# What Does a Bacterial Short-Chain Dehydrogenase Want from a Nanobody?

The target is a short chain dehydrogenase family protein from Bacteria.

Target sequence: MENIQDKVIIITGASSGIGMESARLLVANGAKVMLFARREEKLQQLTKELGEENCGYVTGDVRLPSQVEKLVQETIRRFKKVDVLFANAGIMPASSISELKLEEWNEMININIKGVLNSIASVLPKFIAQKKRACRCNKLDRR

Starting nanobody, numbered sequentially like the target: QVQLQESGGGLVQPGGSLRLSCAASGTIVELKNMGWYRQAPGKERELVASIFSSGYIIYAESVEGRFTISRDNVKNTLYLQMNSLKPEDTAMYYCRDGTRNSWGQGTQVTVSS

The predicted pose of the binder on its target:
Amino acid sequence: MENIQDKVIIITGASSGIGMESARLLVANGAKVMLFARREEKLQQLTKELGEENCGYVTGDVRLPSQVEKLVQETIRRFKKVDVLFANAGIMPASSISELKLEEWNEMININIKGVLNSIASVLPKFIAQKKRACRCNKLDRR
Amino acid sequence: QVQLQESGGGLVQPGGSLRLSCAASGTIVELKNMGWYRQAPGKERELVASIFSSGYIIYAESVEGRFTISRDNVKNTLYLQMNSLKPEDTAMYYCRDGTRNSWGQGTQVTVSS
């Protein structure tokens, strides 16, 4: 508990099952969490469940660097720091290479790779200024 | 202004049962995000069970299936039913109100043959 107490944790892909379970566990262990996902309804419900003193949310898309930067800025504005990035957003389409679904492949690359890079790029200057924070990536989920 | 008081601890044999209570007093409308935590000598305090305002419940893996958390908002009391107790469950048990960030003083549970 003491390693998590009062940490401020960004969770991308926070409307997924893993994201929601992670948020609950972190808040139960004394963390504050900022949730980030495209769809607002689940974020609103989870924030109400966890309590606004411990949880906030920003809607957005990890593929869009400006929206991820806004997430980081809003997290710092609300909770005064960012200690951990839990990069949980991702998709794995059910297609294979032989099916030549290039749009699905591009979306997978944009979310799974560029989304994580955008998230890291947004928090890394703050981690350096705060002198060592953790960044953790999670396994990608299918949509 | 919430004060939390744990009770129900004690000495019990392995395999036995105890029921912990956490009575909340002061200016209080409803218990929402509440939890039980424990600290064994020389170890960090750890989550045992938590119940959220939605009714969602989390248990530590080591107690799942043996412990049951519940709350009674008529009595403003949080409960922990502990069955099939093991020596590893020996610890000081604390109640926490996560909404108000308040802790009780703790109640000792000792499981010894």
């Amino acid at each position: 508990m003491e390693n998590i107490q009062d940490k401020v944790i960004i969770i991308t892909g926070a409307s997924s099952g893993i994201g929601m379970e992670s948020a609950r566990l972190l808040v139960a262990n004394g963390a504050k969490v900022m949730l980030f996902a495209r769809r607002e309804e689940k974020l609103q419900q989870l924030t109400k469940e966890l309590g606004e003193e411990n949880c906030g949310y920003v809607t957005g898309d990890v593929r869009l660097p400006s929206q991820v930067e806004k997430l980081v800025q809003e997290t710092i504005r609300r909770f005064k720091k960012v200690d951990v990035l839990f990069a949980n957003a991702g998709i794995m389409p059910a297609s294979s290479i032989s099916e030549l679904k290039l749009e699905e492949w591009n979306e997978m690359i944009n979310i799974n790779i560029k989304g994580v890079l955008n998230s890291i790029a947004s928090v890394l200057p703050k981690f350096i200024a705060q002198k060592k924070r953790a960044c953790r990536c999670n396994k990608l989920d299918r949509r | 202004q919430v004060q939390l008081q744990e009770s129900g601890g004690g000495l019990v044999q392995p395999g036995g049962s105890l029921r912990l209570s956490c009575a909340a007093s002061g200016t209080i409308v409803e218990l929402k995000n509440m939890g039980w935590y424990r600290q064994a000598p020389g170890k960090e305090r750890e989550l045992v069970a938590s119940i959220f305002s939605s009714g969602y419940i989390i248990y530590a893996e080591s107690v799942e299936g043996r412990f049951t958390i519940s709350r009674d908002n008529v009595k403003n009391t949080l409960y922990l039913q502990m069955n099939s107790l093991k020596p590893e469950d020996t610890a000081m048990y604390y109640c926490r109100d996560g909404t108000r960030n308040s802790w009780g003083q703790g109640t000792q549970v000792t499981v010894s043959s």

Every structure, contact and outcome described here is a model's prediction; none has been measured in an experiment.

## The CDR3 tip and the CDR2 loop

Problem: Residue 99 sits near the tip of the binder's CDR3. What happens when its threonine becomes a valine of similar size, Thr99Val?

Solution: Thr99Val underperforms the starting design by a wide margin in silico. The original threonine only grazes the target's Glu53, and with valine the model no longer settles on a binding arrangement it trusts. Valine is about as large as threonine but has no hydroxyl, so the loss of polarity may matter here. The start remains the current lead.

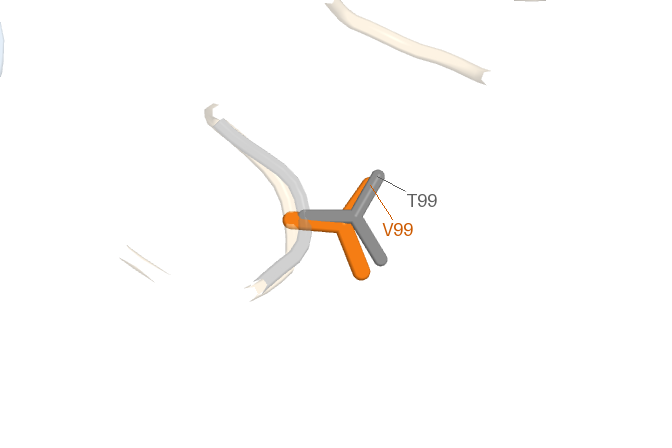
Close-up of Thr99Val laid onto the current lead's pose, old side chain in gray and new one in orange; target residues are shown in blue when near, but none is close enough to be drawn here. In every panel, a dashed line is a polar contact in that particular model; only those that persist from model to model count as bonds in the text.

Problem: Ser53 lies in the binder's CDR2. Can a long, positively charged side chain take its place, as in Ser53Arg?

Solution: This edit is predicted to be severely damaging. In the current lead, the small serine side chain hydrogen-bonds to the backbone of the target's Glu49. The arginine mutant has no reliable pose, so that bond can't be counted on. Opposite charge near Glu49 sounds attractive, but arginine's bulk probably costs more than its charge returns. The lead is unchanged.

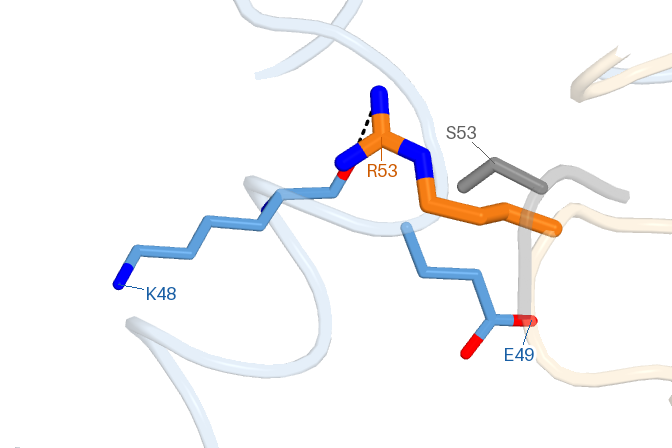
Close-up of Ser53Arg with the target's Lys48 and Glu49.

Problem: Gly98, next to residue 99 in CDR3, has no side chain at all. Does it accept a small acidic one, Gly98Asp?

Solution: Far from it: the mutant falls well behind the current lead in silico. Glycine makes only slight contact with the target's Asn54, and once aspartate is there the predicted complex becomes uncertain. Glycine gives a loop unusual freedom, and adding any side chain, here a charged one, may disturb it. The start still leads.

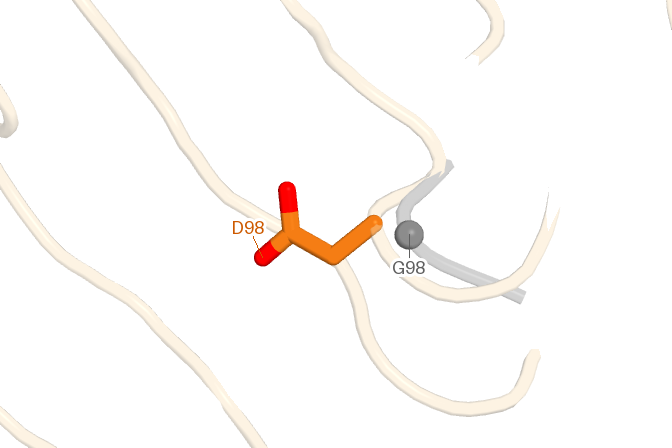
Close-up of Gly98Asp laid onto the current lead's pose, with no target residue close enough to be drawn.

## CDR1 and the aromatic of CDR2

Problem: Ile28 is in the binder's CDR1. What follows from replacing this greasy residue with an acid, Ile28Asp?

Solution: The mutant is predicted to be much worse than the current lead, which stays in place. Neither isoleucine nor aspartate holds a steady contact with the target, so the damage isn't local. It shows up in the framework, where the binder's Tyr37 and Trp103 both stop packing on the target's Met1. Swapping a hydrophobic residue for a charged one may unsettle the binder itself, though the contacts don't show how.

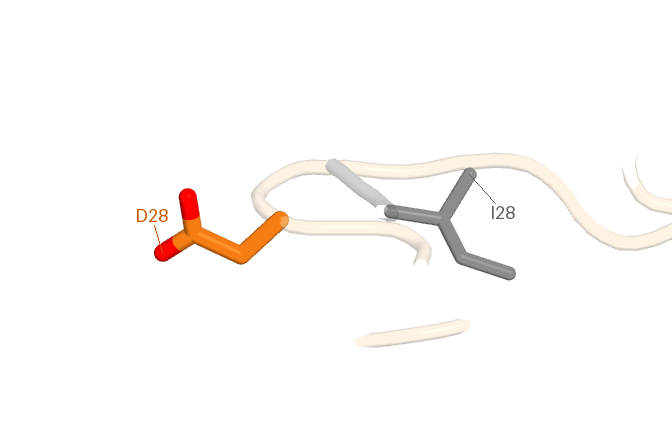
Close-up of Ile28Asp, with no target residue close enough to be drawn.

Problem: Phe52 is an aromatic residue in CDR2. Would a smaller, branched hydrophobic do the same job, Phe52Ile?

Solution: Not according to the model, which puts Phe52Ile far behind. In the current lead, the phenylalanine packs against the target's Arg24, Glu49 and Leu50. With isoleucine, the model can't place the binder with any confidence. Isoleucine is still hydrophobic, so the likelier loss is the broad, flat aromatic ring. Phe52 is kept.

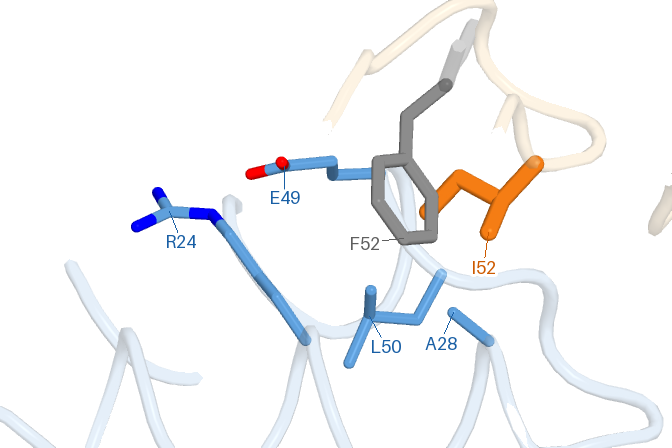
Close-up of Phe52Ile with the target's Arg24, Ala28, Glu49 and Leu50.

## CDR3 beside Glu53 and Asn54

Problem: Back at residue 99 in CDR3, does a rigid residue suit the loop, Thr99Pro?

Solution: Thr99Pro is predicted to be heavily damaging. Threonine's light touch on the target's Glu53 gives way to a complex the model can't pin down. Proline is stiff as well as nonpolar, and either trait could be at fault. The current lead keeps its threonine.

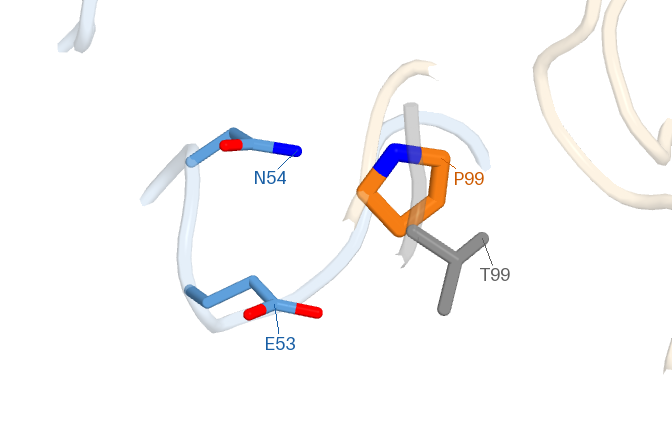
Close-up of Thr99Pro with the target's Glu53 and Asn54.

Problem: If aspartate fails at residue 98, might an uncharged, hydrophobic side chain fare differently, Gly98Leu?

Solution: It fares no better, and underperforms the lead by a large margin in silico. The glycine's faint contact with the target's Asn54 is replaced by an untrustworthy pose. Since an acidic and a greasy side chain both fail here, the common factor may simply be having a side chain. Gly98 stays.

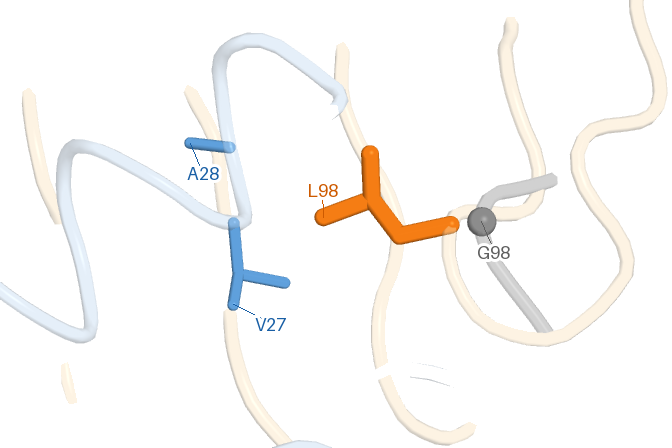
Close-up of Gly98Leu with the target's Val27 and Ala28.

Problem: Could a larger hydrophobic gain more grip at residue 99, Thr99Leu?

Solution: The prediction is strongly unfavorable. Threonine barely meets the target's Glu53, and leucine brings no dependable arrangement in exchange. A greasy side chain has little to offer a charged glutamate, which is consistent with the valine result. The start is still the current lead.

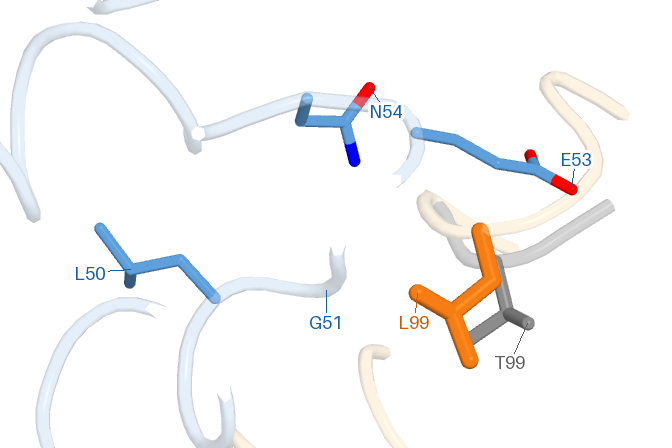
Close-up of Thr99Leu laid onto the current lead's pose, with the target's Leu50, Gly51, Glu53 and Asn54.

## CDR2 from end to end, and the base of CDR3

Problem: Tyr56 sits toward the far end of CDR2. Can a bigger aromatic replace it, Tyr56Trp?

Solution: Tyr56Trp comes out far worse than the current lead. The tyrosine does two things: it hydrogen-bonds to the target's Glu21 and packs on Arg24. The tryptophan mutant has no pose the model stands behind. Tryptophan keeps the aromatic character but is bulkier and lacks tyrosine's hydroxyl, so size, the missing hydroxyl, or both may be to blame. Tyr56 remains.

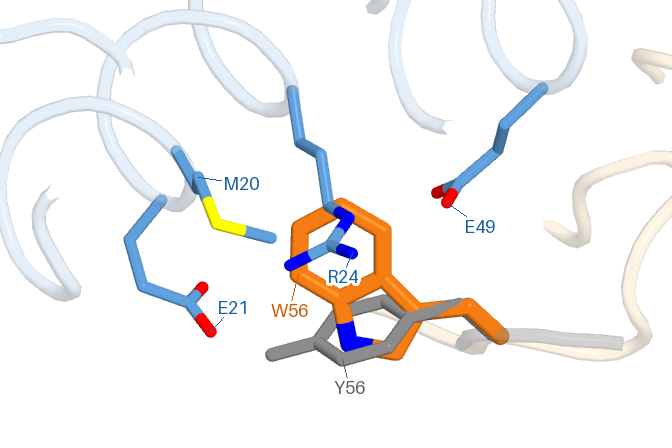
Close-up of Tyr56Trp laid onto the current lead's pose, with the target's Met20, Glu21, Arg24 and Glu49.

Problem: Ser50 is at the start of CDR2. What does a large aromatic do in place of this small polar residue, Ser50Phe?

Solution: Ser50Phe outperforms the lead in silico. Serine hardly reaches the target's Ala28, whereas phenylalanine packs against it. Ala28 is small and nonpolar, so a large hydrophobic partner probably covers it better than a small polar one. The edit is carried forward, and the current lead now has Phe50.

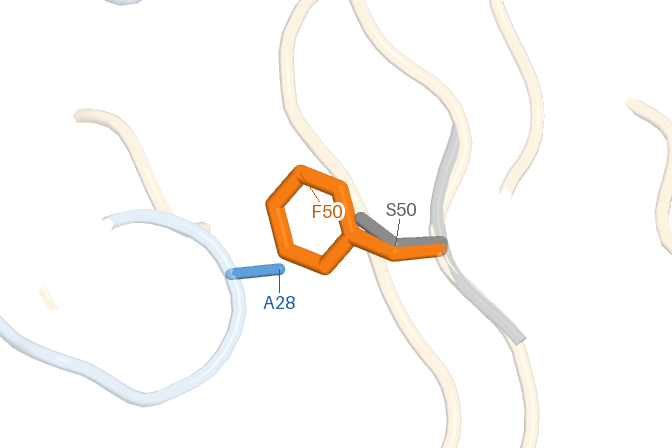
Close-up of Ser50Phe with the target's Ala28.

Problem: Arg96 stands at the base of CDR3. Would an aromatic serve there as well, Arg96Phe?

Solution: The model judges this edit severely damaging. In the lead, the arginine side chain hydrogen-bonds to the backbone of the target's Ala28. Phenylalanine can't form such a bond with its side chain, and the mutant's pose is not credible. The loss of a polar, charged group is the plainest explanation. The lead with Phe50 stands.

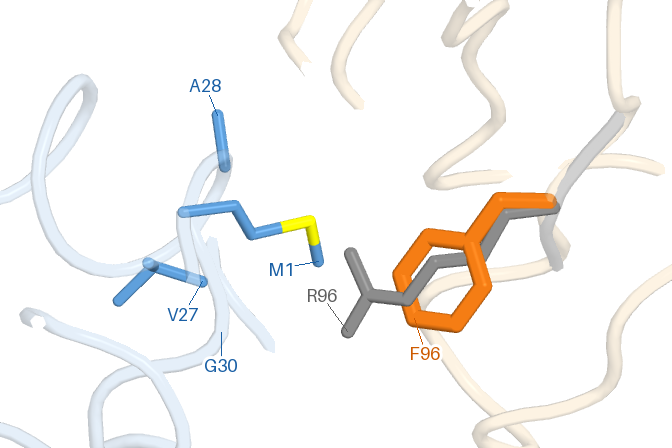
Close-up of Arg96Phe laid onto the current lead's pose, with the target's Met1, Val27, Ala28 and Gly30.

Problem: Glu53 on the target is negatively charged. Does a positive charge at residue 99 exploit it, Thr99Lys?

Solution: No; Thr99Lys trails the current lead by a wide margin in silico. Threonine's slight contact with Glu53 is not converted into a salt bridge the model believes in, because the whole pose is in doubt. Lysine is polar and has the opposite charge, so its length may be the obstacle. The lead is unaltered.

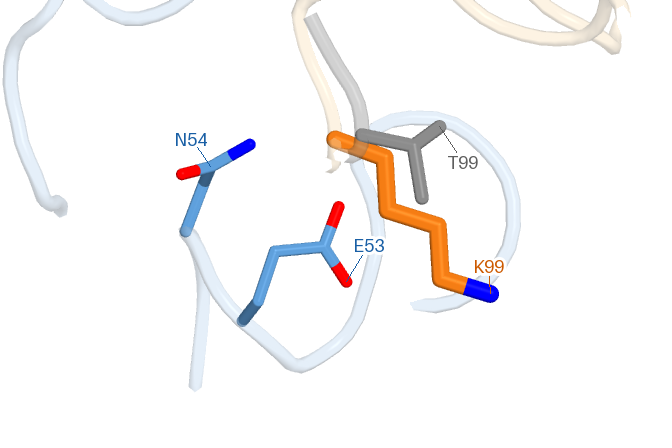
Close-up of Thr99Lys laid onto the current lead's pose, with the target's Glu53 and Asn54.

## The CDR2 loop against Glu49

Problem: Does lysine succeed at residue 53 in CDR2, Ser53Lys?

Solution: Ser53Lys is predicted to be much worse than the lead. Serine's hydrogen bond to the backbone of the target's Glu49 disappears, and lysine only brushes that residue. Its neighbors suffer too: the binder's Asn33 loses its bond to the Glu49 backbone, and Ser54 loses its bond to Glu49. A long side chain may push this closely fitted region away. Ser53 stays.

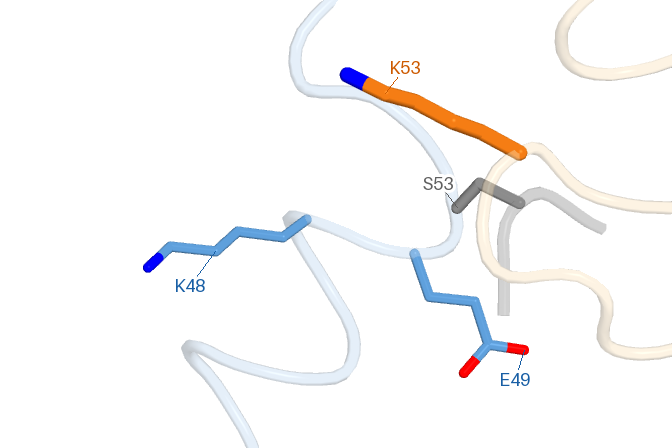
Close-up of Ser53Lys with the target's Lys48 and Glu49.

Problem: Tyrosine is phenylalanine plus a hydroxyl. Is that small addition acceptable in CDR2, Phe52Tyr?

Solution: It is predicted to be highly damaging, even though the ring is retained. The binder shifts on the target. Tyr52 now hydrogen-bonds to the backbone of the target's Arg24 and packs on Val27 and Leu50, giving up the packing on Arg24 and Glu49. Ser53, Ser54 and Tyr56 pick up new hydrogen bonds, to Glu53, the Glu49 backbone and Arg24, while Asn33 loses its bonds to the backbones of Glu49 and Leu50. The added polar group may be what displaces the ring, but the contacts alone don't explain so large a drop. Phe52 is retained.

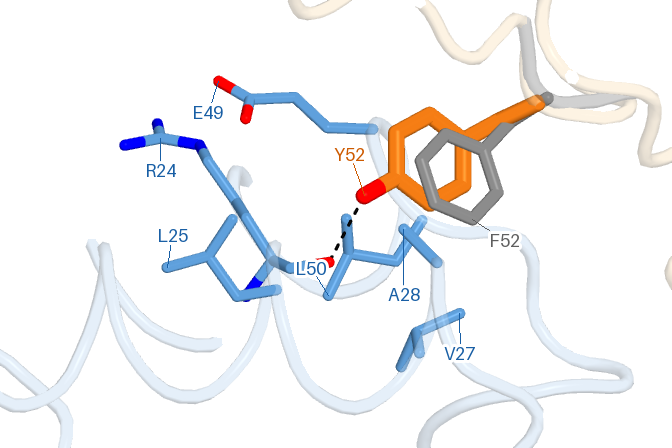
Close-up of Phe52Tyr, the old binder laid onto the new pose, with the target's Arg24, Leu25, Val27, Ala28, Glu49 and Leu50.

Problem: What about a bulky but uncharged residue at position 53, Ser53Tyr?

Solution: Ser53Tyr also lands far below the current lead. The hydrogen bond from serine to the Glu49 backbone is gone, and tyrosine scarcely touches that residue. Arginine, lysine and tyrosine differ in charge but are all much larger than serine, so size is the likeliest shared problem. The lead keeps Ser53.

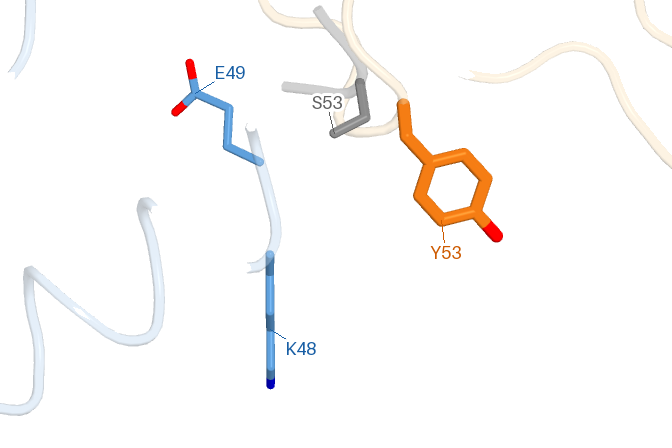
Close-up of Ser53Tyr with the target's Lys48 and Glu49.

## The CDR3 tip facing Glu53

Problem: Residue 99 can also be a compact, uncharged polar amide. What does Thr99Asn do?

Solution: Thr99Asn is predicted to be advantageous, and it outperforms the lead. Where threonine merely grazes the target's Glu53, asparagine hydrogen-bonds to it. Elsewhere, the binder's framework residue Leu47 now packs on the target's Asn29. Asparagine is polar without being long, which probably suits Glu53. The current lead now carries both Phe50 and Asn99.

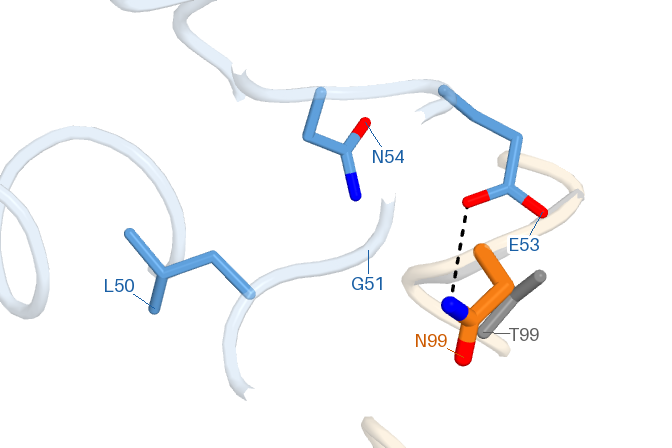
Close-up of Thr99Asn, the old binder laid onto the new pose, with the target's Leu50, Gly51, Glu53 and Asn54.

Problem: Would a large aromatic with a hydroxyl improve on that asparagine, Asn99Tyr?

Solution: The mutant underperforms the lead badly in silico. Tyrosine packs on Glu53, but asparagine's hydrogen bond is lost. So are Gly98's backbone hydrogen bond to the target's Asn54 and the packing of Tyr37 and Trp103 on Met1. Tyrosine's bulk may be more than this spot can hold. Asn99 stays.

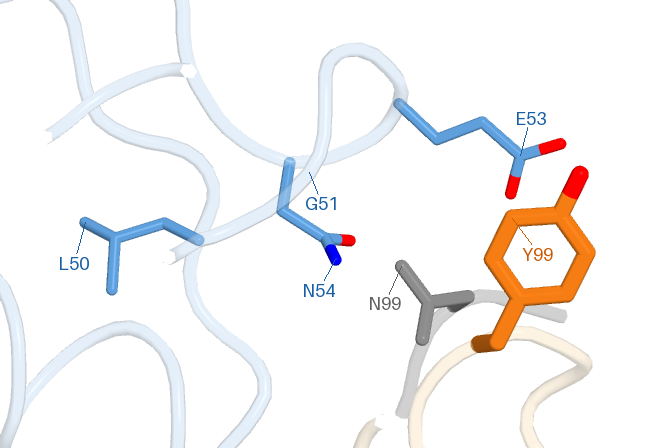
Close-up of Asn99Tyr with the target's Leu50, Gly51, Glu53 and Asn54.

## The best design

The best design overall is the start plus Ser50Phe and Thr99Asn. It is predicted to be far better than the start, with a confidently modelled interface.

Final nanobody: QVQLQESGGGLVQPGGSLRLSCAASGTIVELKNMGWYRQAPGKERELVAFIFSSGYIIYAESVEGRFTISRDNVKNTLYLQMNSLKPEDTAMYYCRDGNRNSWGQGTQVTVSS

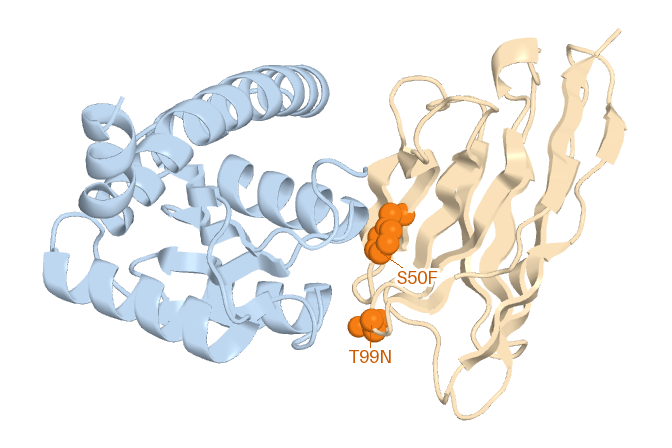
The whole final complex, target in pale blue and binder in pale orange, with the side chains at the edited positions 50 and 99 as orange spheres.

## What this target wants from a binder

The predictions favor a binder whose CDR2 lies against the target's helical residues. Position 52 needs phenylalanine: losing the ring or adding a hydroxyl to it is costly. Position 50 gains from a large aromatic over the small, nonpolar Ala28. Position 53 should stay small, since every larger side chain tried there fails, whether charged or not. Position 56 favors tyrosine over tryptophan, though only that one swap was tried.

In CDR3, position 99 wants a compact, polar side chain that can hydrogen-bond to Glu53. Asparagine does this; nonpolar, rigid, long or bulky replacements do not. Opposite charge alone is not enough, as lysine shows. Gly98 is best left without a side chain, and Arg96 is better than phenylalanine for reaching the Ala28 backbone.

Position 28 in CDR1 is a reminder that a residue without steady target contact can still matter: an acid there goes with lost packing on Met1, for reasons the contacts leave open. One weakness also remains untested. The binder's Glu44 sits close to the target's Glu2, and two like charges side by side are usually unfavorable.